# Designing a nanobody against a RelE family toxin

The target is a type II toxin-antitoxin system RelE family toxin from Ferroplasma acidiphilum.

Target sequence: MTFEIVLTNEAENFIKKCDKDIRNRILKSIRRLEDDPEIEKPLTSILTGLWSLRIVDYRAIYQIKNNKLTVVVIKIGHRKNVY

Starting nanobody, numbered sequentially rather than by an antibody scheme: QVQLVESGGGLVQAGGSLRLSCAASGSTFNIEIMGWYRQAPGKERELVAAITSGGSTNYADSVKGRFTISRDNAKNTVYLQMNSLKPEDTAVYYCNFLKFNNGFGFRIMTEYWGKGTPVTVSS

Every structure and binding outcome here comes from prediction, not measurement.

## CDR3 along the target strand

What do F106Y and R107N in the binder's CDR3 loop do?

Result: Computed binding goes down, so the starting design remains the incumbent, the best so far and the basis for the next variant. Binder N107 replaces a salt bridge to target E4 with a hydrogen bond, while the more polar Y106 loses contact with target L7, L27 and R31. Either loss could matter.

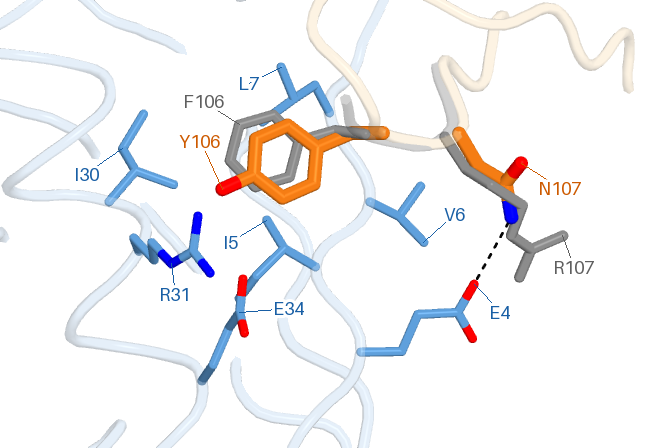
F106Y and R107N near target E4, I5 and I30, with old side chains gray, new ones orange and target residues blue. The close-ups each come from a single predicted structure, whose polar contacts are dashed; the text goes by what most predictions agree on, which may be fewer bonds.

How does I33R in CDR1 fare with I108Y and E111V in CDR3?

Result: Computed binding goes up, and this variant becomes the incumbent. In a shifted pose, binder Y108 lies against target I5 and L7 and hydrogen-bonds to E12. Binder V111, replacing an unengaged glutamate, meets target V6 and T8 and bonds to the L7 backbone. Valine suits strand pairing, though no substitution can be credited alone.

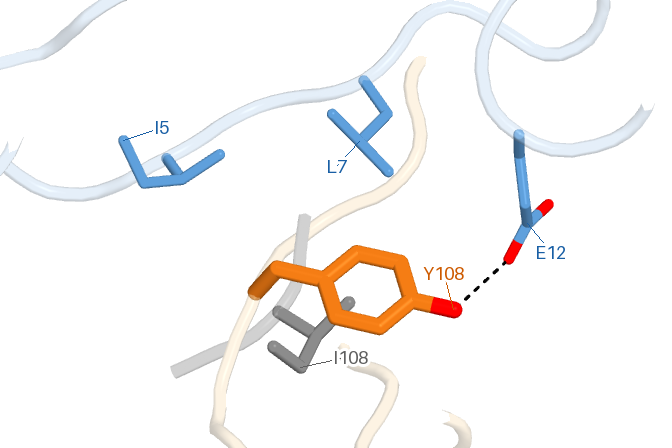
I108Y near target I5, L7 and E12, with the old binder laid onto the new pose.

What follows from N101D, F106Y and Y112A?

Result: The set is predicted to be very harmful. No reliable pose emerges, so contacts cannot explain why. In the incumbent, binder F106 rests against target I5, L27 and R31, Y112 covers target N9, and N101 grazes target E12, which an aspartate might repel.

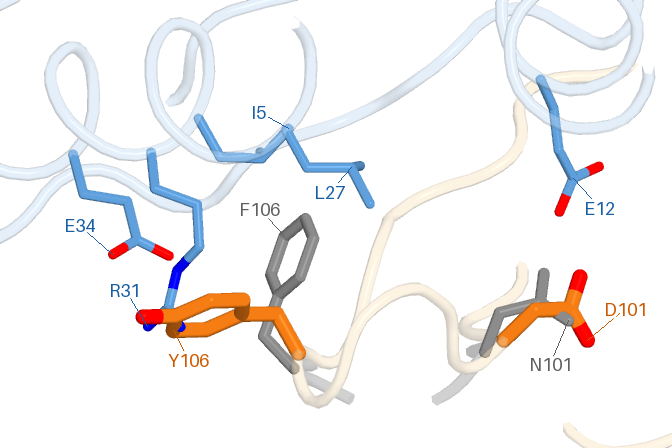
F106Y and N101D laid onto the earlier pose, near target E12, L27 and R31.

What happens with N101S, Y108F and T110S?

Result: Computed binding drops sharply. Binder positions 108 and 110 both lose hydrogen bonds to target E12, the pose shifts, and binder M109 loses its backbone bond to target I5. The tyrosine hydroxyl may help set the loop's alignment, but it is not tested alone.

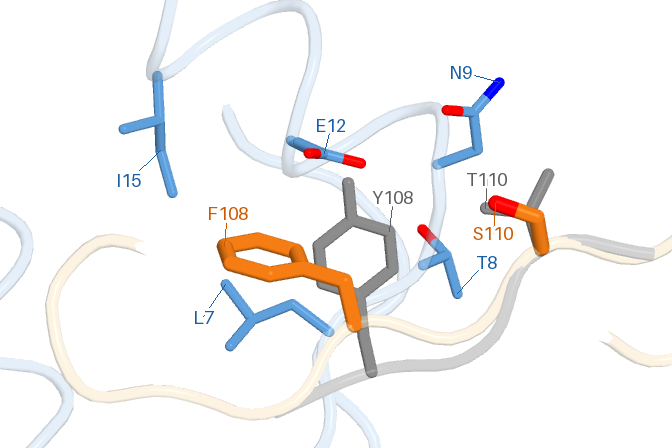
Y108F and T110S near target L7, N9 and E12, with the old binder laid onto the new pose.

## The loop's rings and the target helices

How do F104L and F106W compare with the incumbent?

Result: The pair is predicted to be harmful. Binder F104 spans target E12, I15, K16, R23 and L27, whereas the smaller leucine reaches only I15 and L27. Binder W106 adds target I30, apparently without compensating, and binder Y108 slips off target I5.

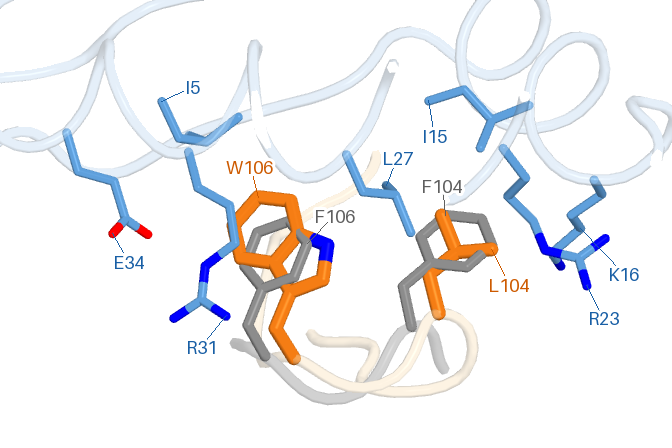
F104L and F106W beside target I15, K16, R23, L27 and R31.

What is the effect of F106G, Y108N and M109G?

Result: Computed binding falls steeply, and the binder cannot be placed with confidence. Large binder side chains that covered target I5, V6, L7 and L27 are gone, and the glycines probably loosen the loop as well.

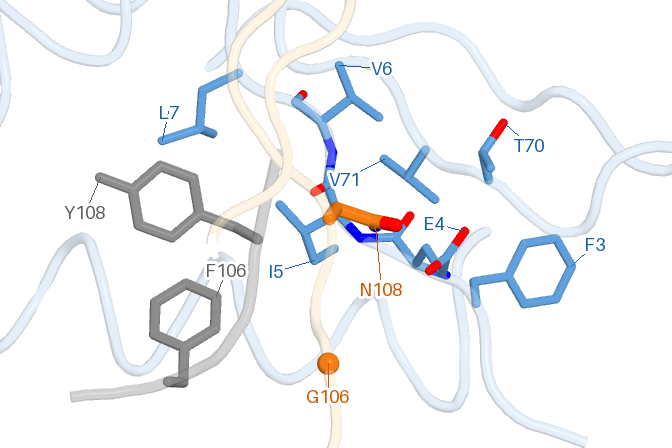
Y108N and F106G laid onto the earlier pose, near target I5, V6 and L7.

Where do F104Q, V111I and Y112K lead?

Result: They are predicted to be strongly harmful. Binder Q104 leaves target I15 and its neighbours and hydrogen-bonds to N24. Binder K112 gains a salt bridge to target E12, but binder Y108 loses its hold there. The new polar contacts seem not to repay those losses.

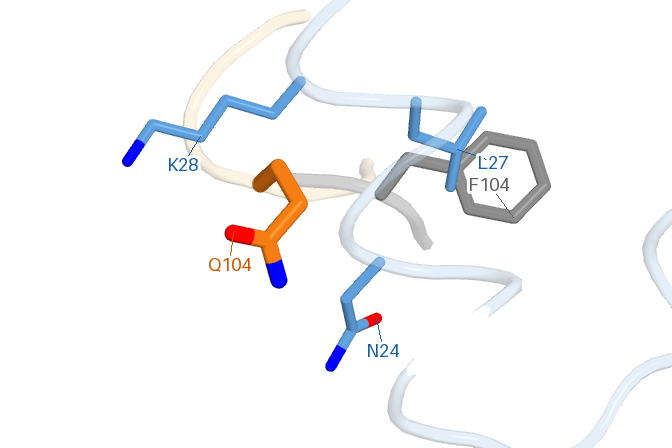
F104Q near target N24, L27 and K28, with the old binder laid onto the new pose.

What do R107N and Y108L change?

Result: Computed binding declines. Binder L108 keeps the nonpolar contacts with target I5 and L7 but cannot hydrogen-bond to E12. Since binder R107 only brushes target E34 in the incumbent, losing the tyrosine is the likelier cause.

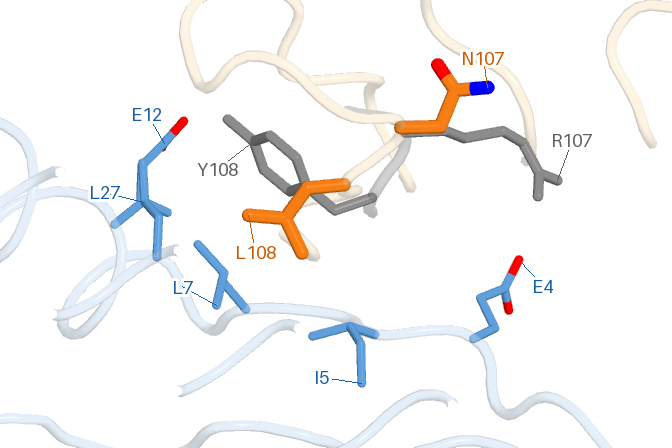
Y108L and R107N near target E4, I5, L7 and E12.

How does a variant with F104E, F106Y and M109W fare?

Result: The combination is predicted to be harmless, about level with the incumbent, which stays. Binder E104 exchanges broad packing for a salt bridge to target R23, and binder W109 adds a hydrogen bond to target E4. Target E12 loses binder Y108 but pairs with binder K99. Gains and losses plausibly cancel.

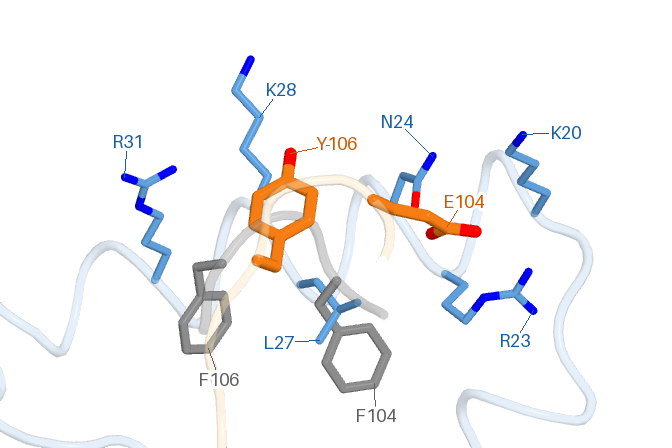
F104E and F106Y near target R23, L27, K28 and R31, with the old binder laid onto the new pose.

## Between target E4 and E12

What comes of Y108I, M109R and V111A?

Result: Computed binding goes down. Binder R109 forms a salt bridge with target E4, but I108 gives up target E12 and the short A111 no longer reaches target V6 and T8. Backbone pairing survives, suggesting that the side chains around it matter too.

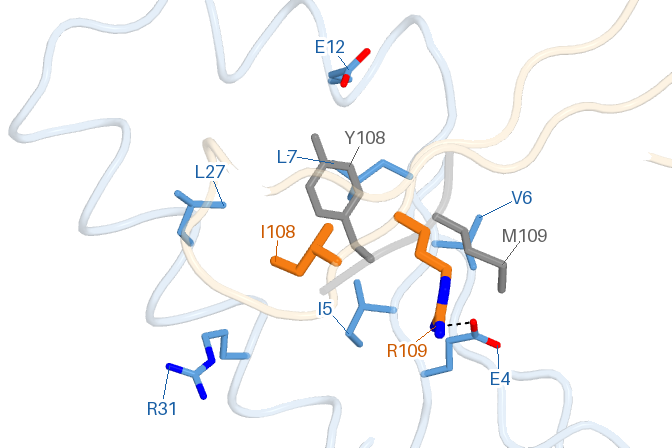
M109R and Y108I beside target E4, I5, L7 and E12.

And if Y108I comes with M109G and V111E?

Result: A large fall in computed binding follows. Binder E111 has no lasting contact, and G109 bonds to the backbone of target L7 and N9 instead of I5 and L7. This restores the alignment of the starting design, which also carries I108 and E111.

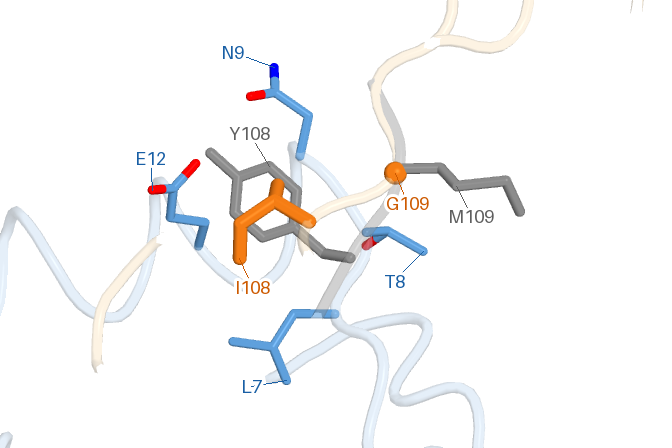
Y108I and M109G near target L7, N9 and E12, with the old binder laid onto the new pose.

What happens with N101Y and Y108E?

Result: The pair is predicted to be very harmful, and no dependable pose is found. A glutamate at binder position 108 would put negative charge beside target E12 and the nonpolar I5 and L7, a likely mismatch. The bulkier binder Y101 may contribute.

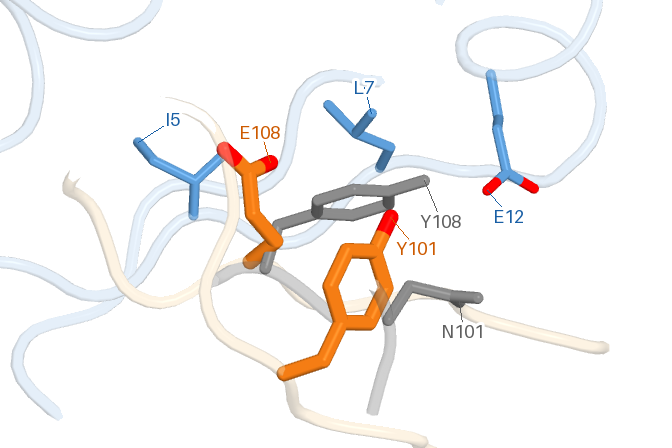
Y108E and N101Y laid onto the earlier pose, near target I5, L7 and E12.

What is the effect of R107K and M109Y?

Result: These substitutions are predicted to be helpful, and both enter the incumbent. Binder K107 trades a glancing contact with target E34 for a salt bridge to E4, a possible source of the gain. Binder Y109 keeps the backbone bonds to target I5 and L7, while binder L98 takes over contact with target V6.

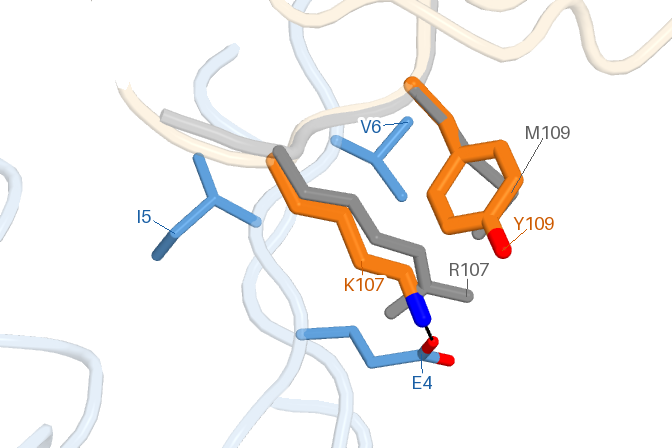
M109Y and R107K beside target E4, I5 and V6.

How do Y108I, Y109K and V111E fare?

Result: Computed binding goes far down. Binder K109 gains a salt bridge to target E4 as binder K107 loses its own, so the charge pairing merely moves. Binder I108 also lets go of target E12, and binder E111 of target T8.

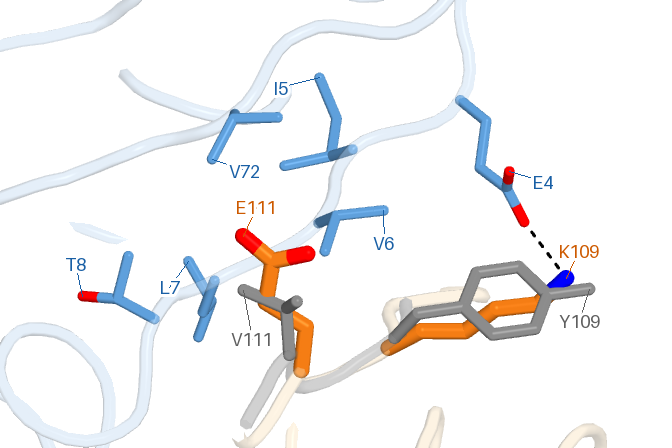
Y109K and V111E along target E4, V6, L7 and T8.

## The end of CDR3 and target V6 to E12

What does N30G in CDR1 do together with F100L and T110V?

Result: Computed binding rises, making this variant the incumbent. Binder V110 gives up threonine's hydrogen bond to target E12 and nestles against both N9 and E12. The salt bridge to target E4 passes from binder K107 to R33. Binder positions 30 and 100 make no steady contact, so any effect of theirs is presumably indirect.

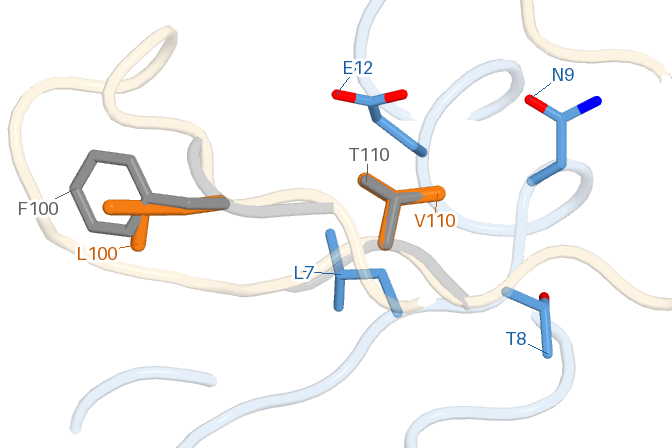
T110V and F100L shown with target L7, T8, N9 and E12.

What follows from Y108D, V111R and Y112V?

Result: The set is predicted to be severely harmful, leaving no trustworthy pose. Charges replace binder side chains that cover target I5, V6 and L7, and burying them there would probably be costly. The ring against target N9 is also removed.

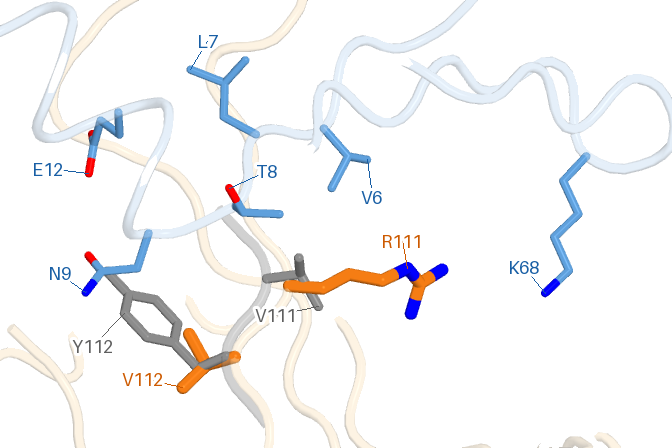
V111R and Y112V laid onto the earlier pose, near target V6, T8 and N9.

Where do Y109V, V111L and Y112S lead?

Result: Computed binding drops greatly, although the backbones stay paired. Binder L111 loses target T8, S112 replaces ring contact with a hydrogen bond to target N9, and binder R33 releases target E4. These modest changes do not fully explain so large a fall.

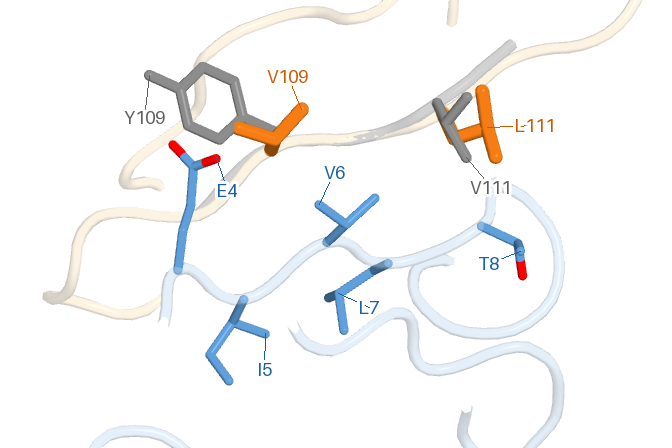
Y109V and V111L along target E4, V6, L7 and T8.

What about reverting with Y109M, V110T and V111E?

Result: This is predicted to be harmful. Binder T110 regains its hydrogen bond to target E12 as binder N101 loses one there, and M109 matches the tyrosine's contacts. Binder E111 remains paired with the target strand but misses T8, consistent with valine fitting better.

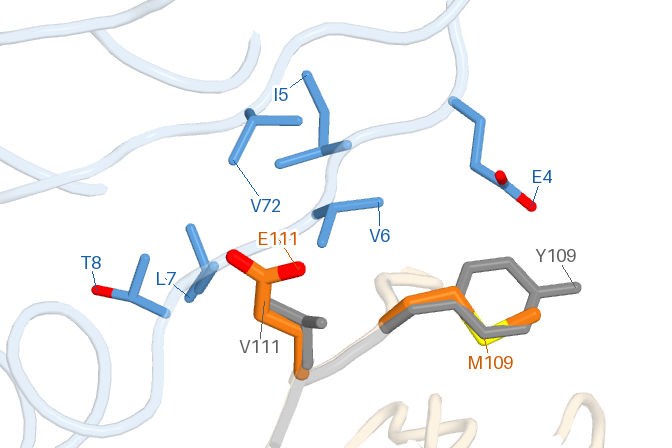
V111E and Y109M beside target I5, V6, L7 and T8.

## The whole interface

The best design carries N30G, I33R, F100L, R107K, I108Y, M109Y, T110V and E111V. Its computed binding is far above that of the start, and its interface is predicted with confidence.

Final sequence: QVQLVESGGGLVQAGGSLRLSCAASGSTFGIERMGWYRQAPGKERELVAAITSGGSTNYADSVKGRFTISRDNAKNTVYLQMNSLKPEDTAVYYCNFLKLNNGFGFKYYVVYWGKGTPVTVSS

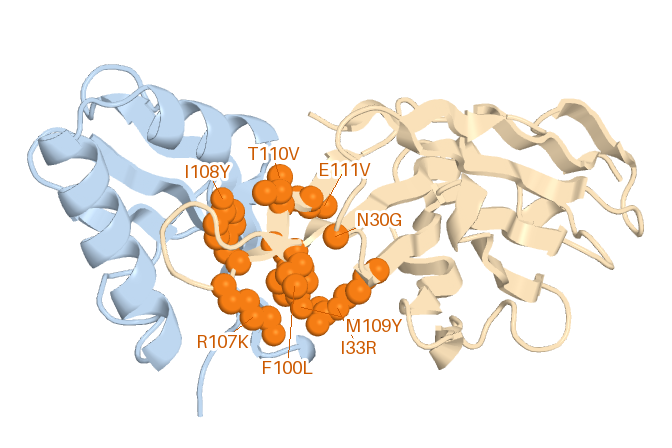
The final complex, with the target pale blue, the binder pale orange and side chains that differ from the start as orange spheres.

The predictions favor a CDR3 that pairs its backbone with target I5 and L7 through binder positions 109 and 111. They prefer tyrosine at 108, offering a ring to those nonpolar residues and a hydroxyl to target E12, and valine at 111, against target V6 and T8. Every variant replacing either has lower computed binding, though always with other substitutions present.

Binder F104 and F106 cover the target helices around L27, while binder V110 and Y112 lie against target N9. Position 109 accepts large side chains, and a basic binder residue at 33 or 107 can pair with target E4. The ring at 104 is not indispensable, since glutamate paired with target R23 is tolerated in one combination.

The predictions disfavor charge at binder positions 108 and 111, glycine at 109, and removal of the ring at 112. An added salt bridge is no assurance of better computed binding when nearby packing is lost.